Edits to a minibinder against a DegP-like PDZ domain

The target was the PDZ domain of the probable periplasmic serine endoprotease DegP-like from Chlamydia pneumoniae.

Target sequence: EDGMSALQRVGIRVQNLTPETAKKLGIAPETKGILIISVEPGSVAASSGIAPGQLILAVNRQKVSSIEDLNRTLKDSNNENILLMVSQG

Starting binder sequence: MKEDYIFDSPEGKPKPNDALIFLLKDGRAITFQAKYDEKEKEFVAKKVYNSKGKLLGKYDNKEITAKTLMELAKKLAEKYEEKLNQ

Co-folded model of the target and the binder:
Amino acid sequence: EDGMSALQRVGIRVQNLTPETAKKLGIAPETKGILIISVEPGSVAASSGIAPGQLILAVNRQKVSSIEDLNRTLKDSNNENILLMVSQG
Amino acid sequence: MKEDYIFDSPEGKPKPNDALIFLLKDGRAITFQAKYDEKEKEFVAKKVYNSKGKLLGKYDNKEITAKTLMELAKKLAEKYEEKLNQ
């Protein structure tokens, strides 16, 4: 299962954090990360308190800085269960 | 990348209270906060929520611990198996 399919299963849409968007959010412009841009109502993510503007920091105990990192990490696993770490700020 | 990511980023380090969301294959989830105990070299669960955002437990002591966040997540999911969608 790739990372985009896993995130869709939990109701999250993401993009790579850009320097421009980081500045708009008050985050250091050189910050790397995966930005949550929307959360599907009624989804697992919504019920877990995930909101747009938060960052995915790690997946399955590994730091992720981009969607490419996310996909690589999930492809190397058996994709049985997924552990996400999401920044509260 | 052999170690858990929680304390090691040079900028914007995740805090121990960041949200950890464990997603099971069957679509259920458990959300929790954890802290790393430097003395015991383990993660310690603090607050645990079910798939609906309901607080299942709040631990002020070292009641539920594990060497990795994945193991801790599995322990919590097993402990609260029947309450995950309450």

All structures and outcomes described here were computed predictions, and none was measured at the bench.

The first variant, S9Q+I21V+T68Y, was a large predicted loss against the starting design, which served as the reference. In the binder's first strand, I21 had rested on target I50 and made a backbone hydrogen bond with target L84. Of the two loop residues, S9 had no lasting contact and T68 only grazed target R61. The variant could not be placed on the target with confidence, so no single edit could be blamed.

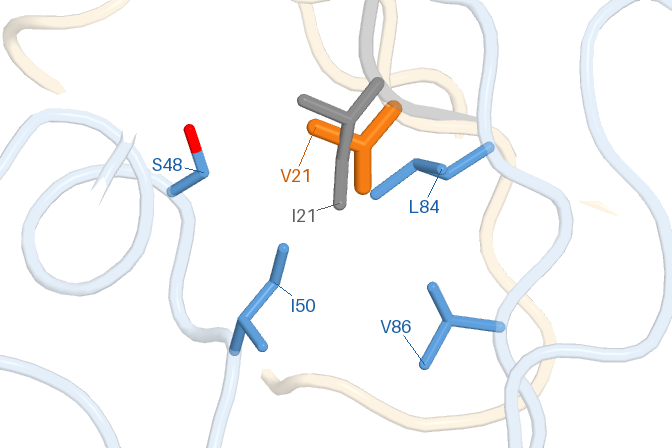
Binder edit I21V beside target S48, I50, L84 and V86, with the old side chain gray, the new one orange and target residues blue. Throughout, dashed lines are the polar contacts of just the one model drawn; a bond that most other predictions lack is treated as absent in the text.

L23Y was computed to be unfavorable. The leucine, also in the first strand, had packed against target V10 and I82. Tyrosine kept the backbone bond to I82 but lay against V10, V44 and L84. This largely aliphatic patch probably suited leucine better than a bulky ring tipped with a hydroxyl.

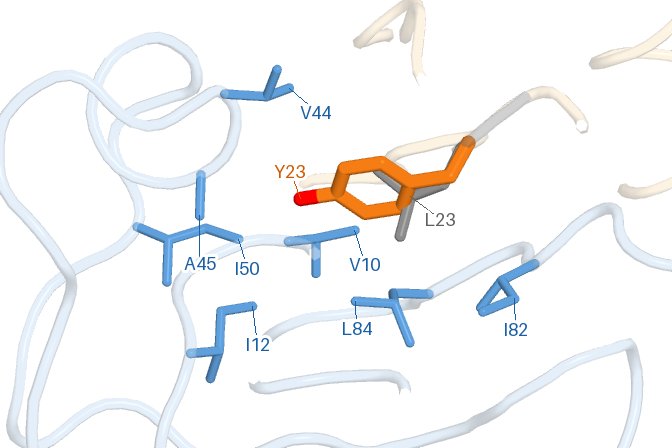
Binder edit L23Y among target V10, V44, I82 and L84.

K25I brought a large predicted loss. In the loop after the first strand, the lysine had leaned on target E80 while its backbone bonded to target N81. With isoleucine, no reliable binding mode emerged. A hydrophobic side chain branched close to the backbone may have fitted this polar corner poorly.

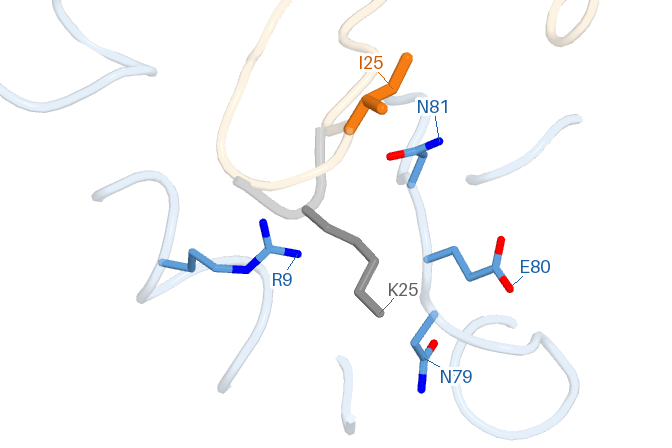
Binder edit K25I, overlaid on the earlier design's pose, near target N79, E80 and N81.

Y5S+I21F+K25H left the prediction essentially unchanged and was not kept. Serine in the binder's first helix gave up the tyrosine's packing on target L57 and M85. F21 retained the isoleucine's contacts and added packing on target S48 and L84, while H25 shifted from target E80 to N79 and held the bond to N81. Opposing effects may have cancelled, or each may have been small.

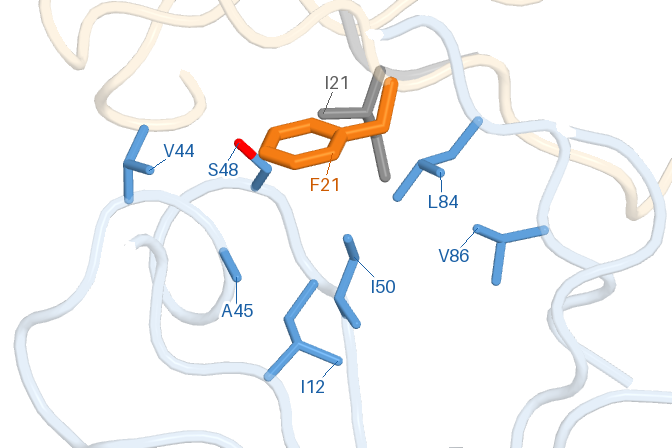
Binder edit I21F with target S48, I50 and L84.

L69A was computed to be neutral, and the reference stayed. This leucine in the binder's second helix had only brushed target L83 and M85, and alanine still brushed L83. The longer side chain apparently contributed little.

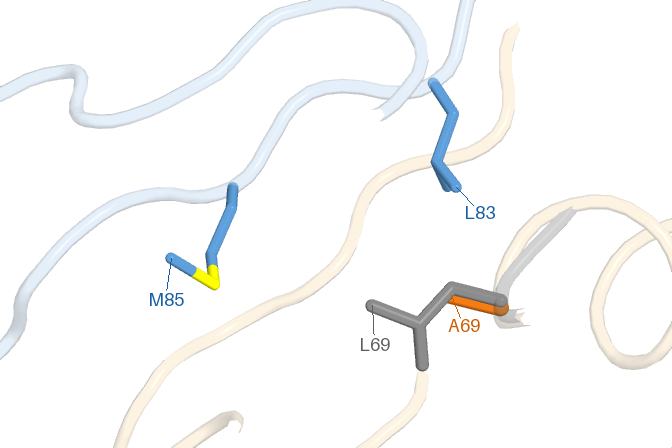
Binder edit L69A opposite target L83 and M85.

F22I+K52E was computed to be strongly unfavorable. F22, in the first strand, had covered target N81, I82 and L83, which isoleucine scarcely reached. Loop position 52 skimmed target S47 with either charge. Binder A73 picked up target L83, but binder T31 lost its hydrogen bond to target S48. Removal of the ring seemed the likelier cause, though it was not isolated.

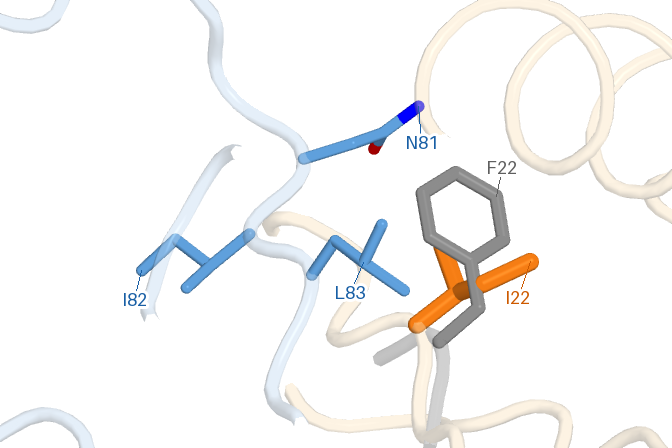
Binder edit F22I over target N81, I82 and L83.

F7Y gave a predicted gain and became the reference. The phenylalanine, in the first helix, had made no consistent contact, whereas tyrosine packed on target L57. A hydroxyl makes a ring more comfortable when partly exposed, which may have helped it settle there, although no new hydrogen bond to the target appeared.

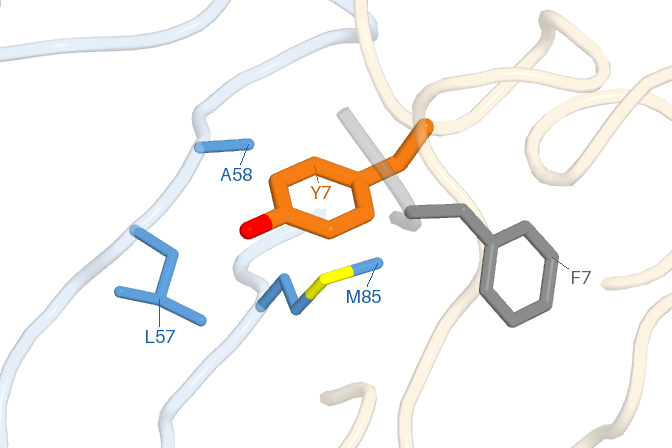
Binder edit F7Y, with the old binder overlaid on the new pose, near target L57, A58 and M85.

On that background, L69F was a predicted loss. The ring turned a glancing contact with target M85 into real packing. Elsewhere, however, binder L23 traded packing on target R9 for I82, and binder A29 left target V44. Since alanine had been tolerated here, the extra bulk may have nudged the binder out of position.

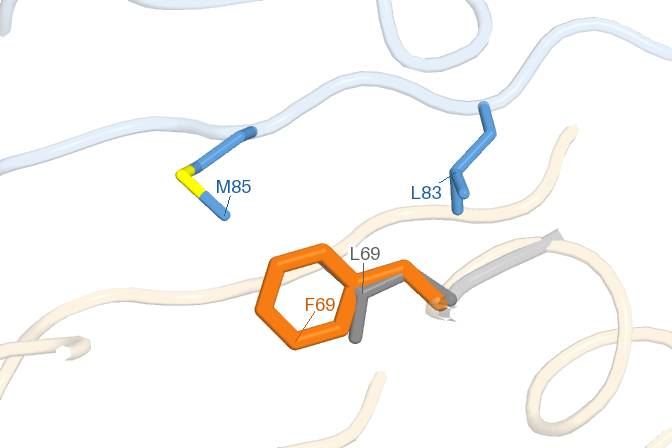
Binder edit L69F beside target L83 and M85.

Y5W+G53H came out unfavorable in the prediction. In this reference Y5 only grazed target R61 and Q62, and tryptophan packed on both, as well as on A58 and M85. Loop residue G53 had hardly reached target S47, whereas histidine lay against it and bonded to its backbone. These richer contacts did not explain the loss.

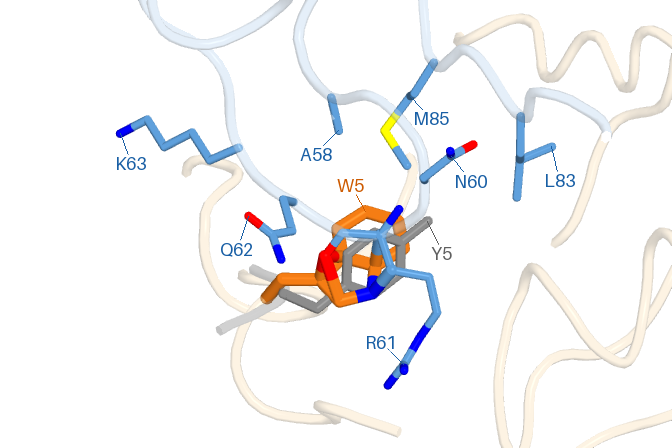
Binder edit Y5W with target A58, R61, Q62 and M85.

A19F produced a predicted loss. Near the start of the first strand, alanine had paired its backbone with target V86 and touched Q88. Phenylalanine kept both contacts and added packing on target I50 and V86, while binder L23 gained packing on target I82. Nothing was visibly sacrificed, so crowding by the rigid ring remained only a guess.

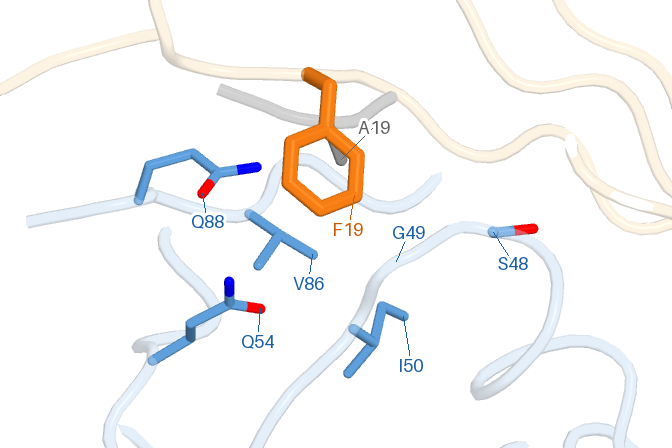
Binder edit A19F among target I50, V86 and Q88.

L24N+K25Q was computed to be unfavorable. At the end of the first strand, N24 made a backbone hydrogen bond to target R9, which leucine had only skimmed. Q25 paired its backbone with target E80, giving up the lysine's bond to N81 and its packing on N79. Binder S51 gained a bond to target S47, but binder F22 came away from target I82 and L83. The new polar contacts may not have repaid that lost packing.

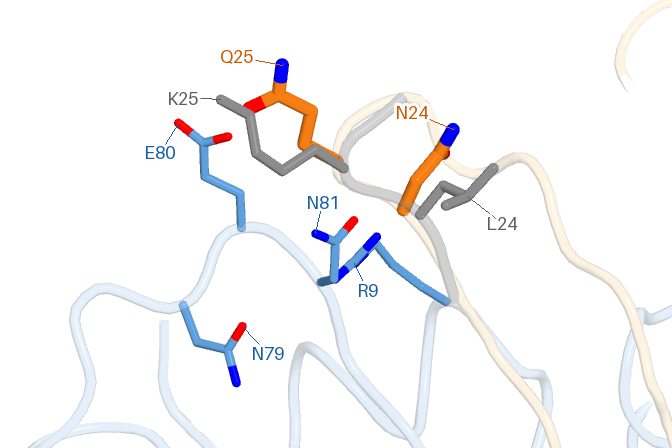
Binder edits L24N+K25Q near target R9, N79, E80 and N81.

K25S made no appreciable difference to the prediction and was left behind. Serine no longer packed on target N79, and binder M70 lost target R61, but the contact with target E80 and the backbone bond to N81 survived. The lysine's charge and length therefore seemed dispensable.

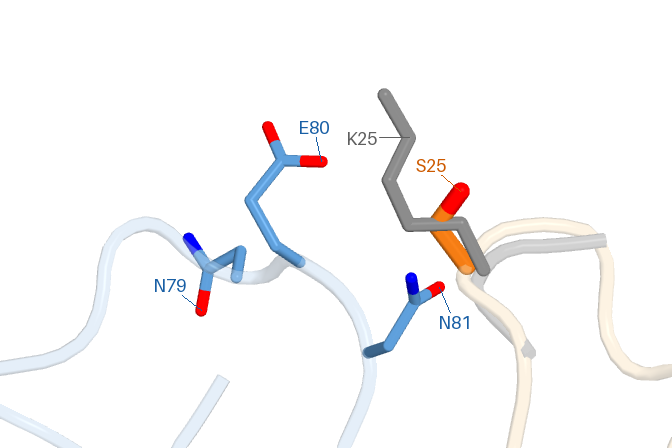
Binder edit K25S beside target N79, E80 and N81.

For I6G+F22I, the result was a predicted loss. Glycine removed a faint contact with target R61 and could have loosened the binder's first helix. I22 still packed on target N81 and L83 but not on I82, and binder M70 lost target N60. Both variants carrying F22I had fallen behind, which suggested that the ring mattered, though each included another edit.

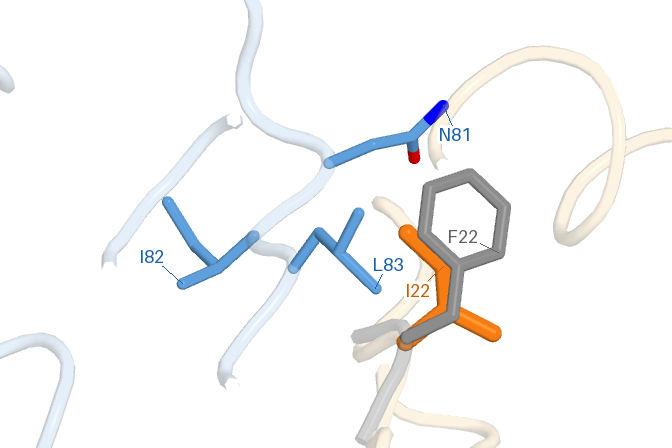
Binder edit F22I against target N81, I82 and L83.

Y7F+A19P was computed to be unfavorable. The restored phenylalanine lay on target A58, R61 and M85 instead of L57. Proline retained the backbone bond with target V86 and the contact with Q88, and added packing on V86. Undoing the earlier gain could have accounted for the result, as could placing a conformationally restricted proline in a strand.

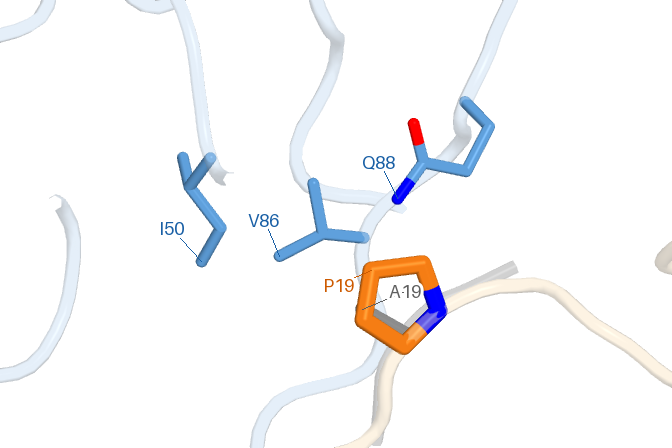
Binder edit A19P near target I50, V86 and Q88.

K25R+A29W+L69S led to a predicted loss. Arginine kept the lysine's contacts and added hydrogen bonds to target N79. In the binder's second strand, tryptophan sat on target V44 as alanine had, and position 69 stayed marginal, now near target R61 and L83. The contacts offered no clear cause, although the tryptophan added much bulk without finding a new partner.

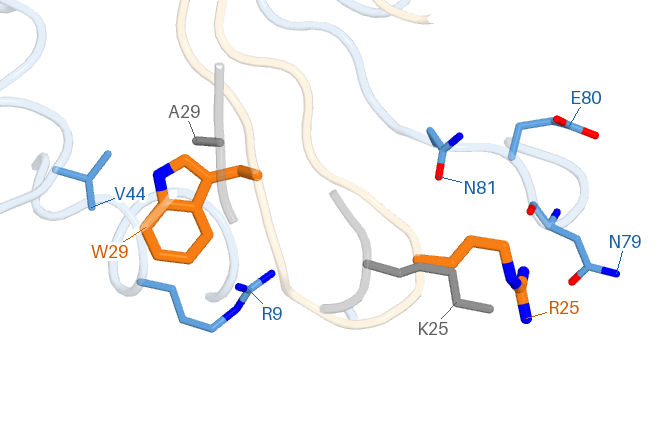
Binder edits K25R+A29W with target V44, N79, E80 and N81.

Y5M+A19K was computed to be favorable, and both edits joined F7Y in the reference. Methionine dropped the tyrosine's faint contacts with target R61 and Q62. Lysine preserved the alanine's contacts with target V86 and Q88, lay along I50 and hydrogen-bonded to the backbone of S48. A flexible chain with a polar tip could thus cover I50, as phenylalanine had, while also satisfying a carbonyl. Binder P10 and E11 also settled on target R61, with E11 reaching Q62, so the credit could not be assigned to lysine alone.

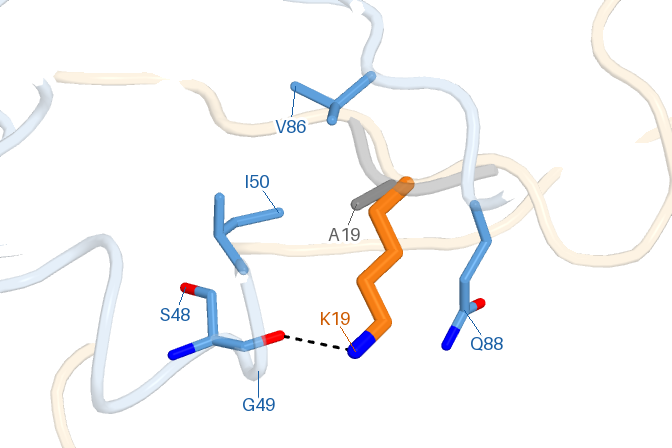
Binder edit A19K among target S48, I50, V86 and Q88.

K19H+L23Y registered as a predicted loss. Histidine kept the bonds to target S48 and V86 and the packing on I50, but let go of Q88. Tyrosine left target R9 and packed on V10, I82 and L84. Binder I21 gained target A45, while binder E11 lost target Q62. Having been unfavorable alone, L23Y was the stronger suspect.

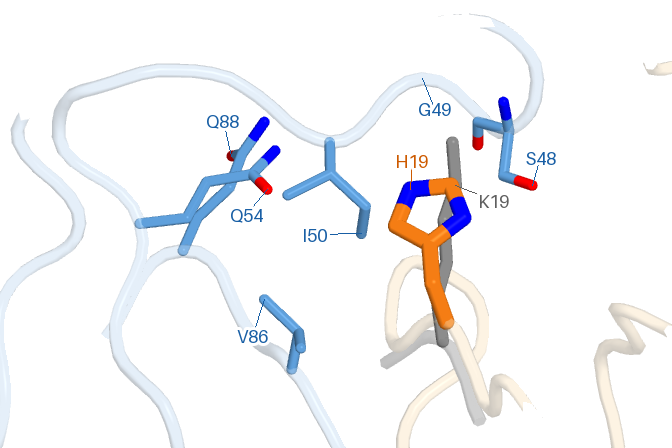
Binder edit K19H beside target S48, I50, V86 and Q88.

With P14A+N17M+L23M, the computed outcome was unfavorable. In the loop before the first strand, alanine still touched target M85, and M17 packed on target Q88, which asparagine had only brushed. M23 reproduced the leucine's contacts with target R9, V10 and I82, and binder E11 lost target Q62. So little changed that the contacts gave no firm explanation, though replacing proline and leucine with more flexible residues may have carried a cost.

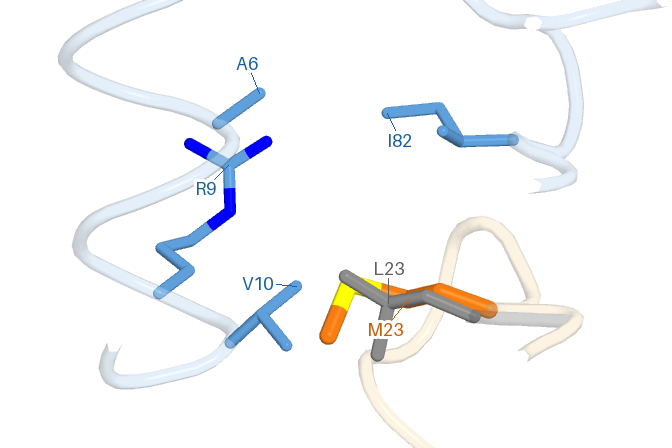
Binder edit L23M with target A6, R9, V10 and I82.

G12D+N17E+T31V yielded a predicted gain and was kept. Where glycine had hovered near target K63 and M85, aspartate formed a salt bridge with K63, and its loop neighbor E11 formed another with target R61. E17 firmed up the contact with target Q88. In the second strand, valine still packed on target S48 without the threonine's hydrogen bond. Binder S51 gained target V44, while binder P10 and E11 left target R61 and Q62, respectively. An acidic loop meeting a basic one was a plausible source of the gain, but no edit was tested separately.

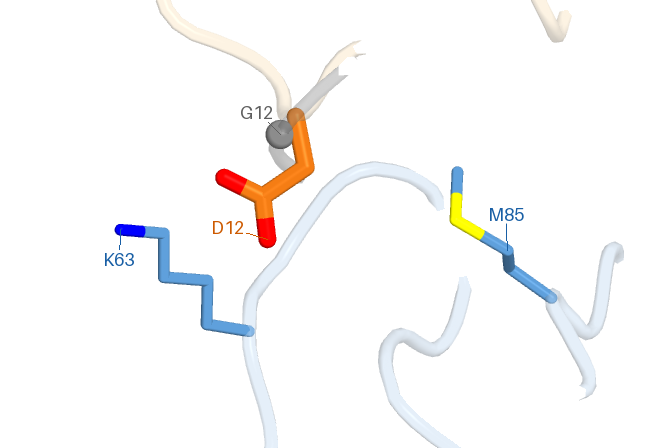
Binder edit G12D near target K63 and M85.

That variant was the best overall. It carried Y5M+F7Y+G12D+N17E+A19K+T31V and represented a large predicted gain over the start, with a confidently modelled interface.

Final binder sequence: MKEDMIYDSPEDKPKPEDKLIFLLKDGRAIVFQAKYDEKEKEFVAKKVYNSKGKLLGKYDNKEITAKTLMELAKKLAEKYEEKLNQ

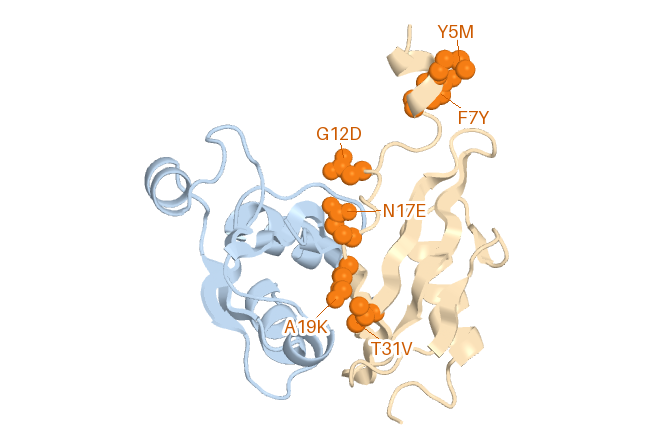
The final complex, with the target pale blue, the binder pale orange and side chains that differ from the start as orange spheres.

The predictions favored a binder whose first strand paired with the target's, through backbone bonds from binder positions 19, 21 and 23 to target V86, L84 and I82. Along that strand they favored a hydrophobic residue at 21 against target I50, leucine at 23 against target R9 and V10, and probably phenylalanine at 22 over target N81 and L83. Lysine at 19, reaching the backbone of target S48, came with a gain, and position 25 accepted lysine or serine with its backbone bond to target N81 intact. Binder P14, L20, F32 and M70 supplied hydrophobic cover around target L83 and M85, while the small A29 and V31 met target V44 and S48. The best design also set acidic residues at 11 and 12 opposite target R61 and K63. Tyrosine at 7 was favored, although its contact with target L57 did not persist in the final model.

The predictions disfavored phenylalanine at binder positions 19 and 69, tyrosine at 23 and especially isoleucine at 25, each tested alone, and less certainly isoleucine at 22. Larger aromatic side chains often added contacts without producing a predicted gain.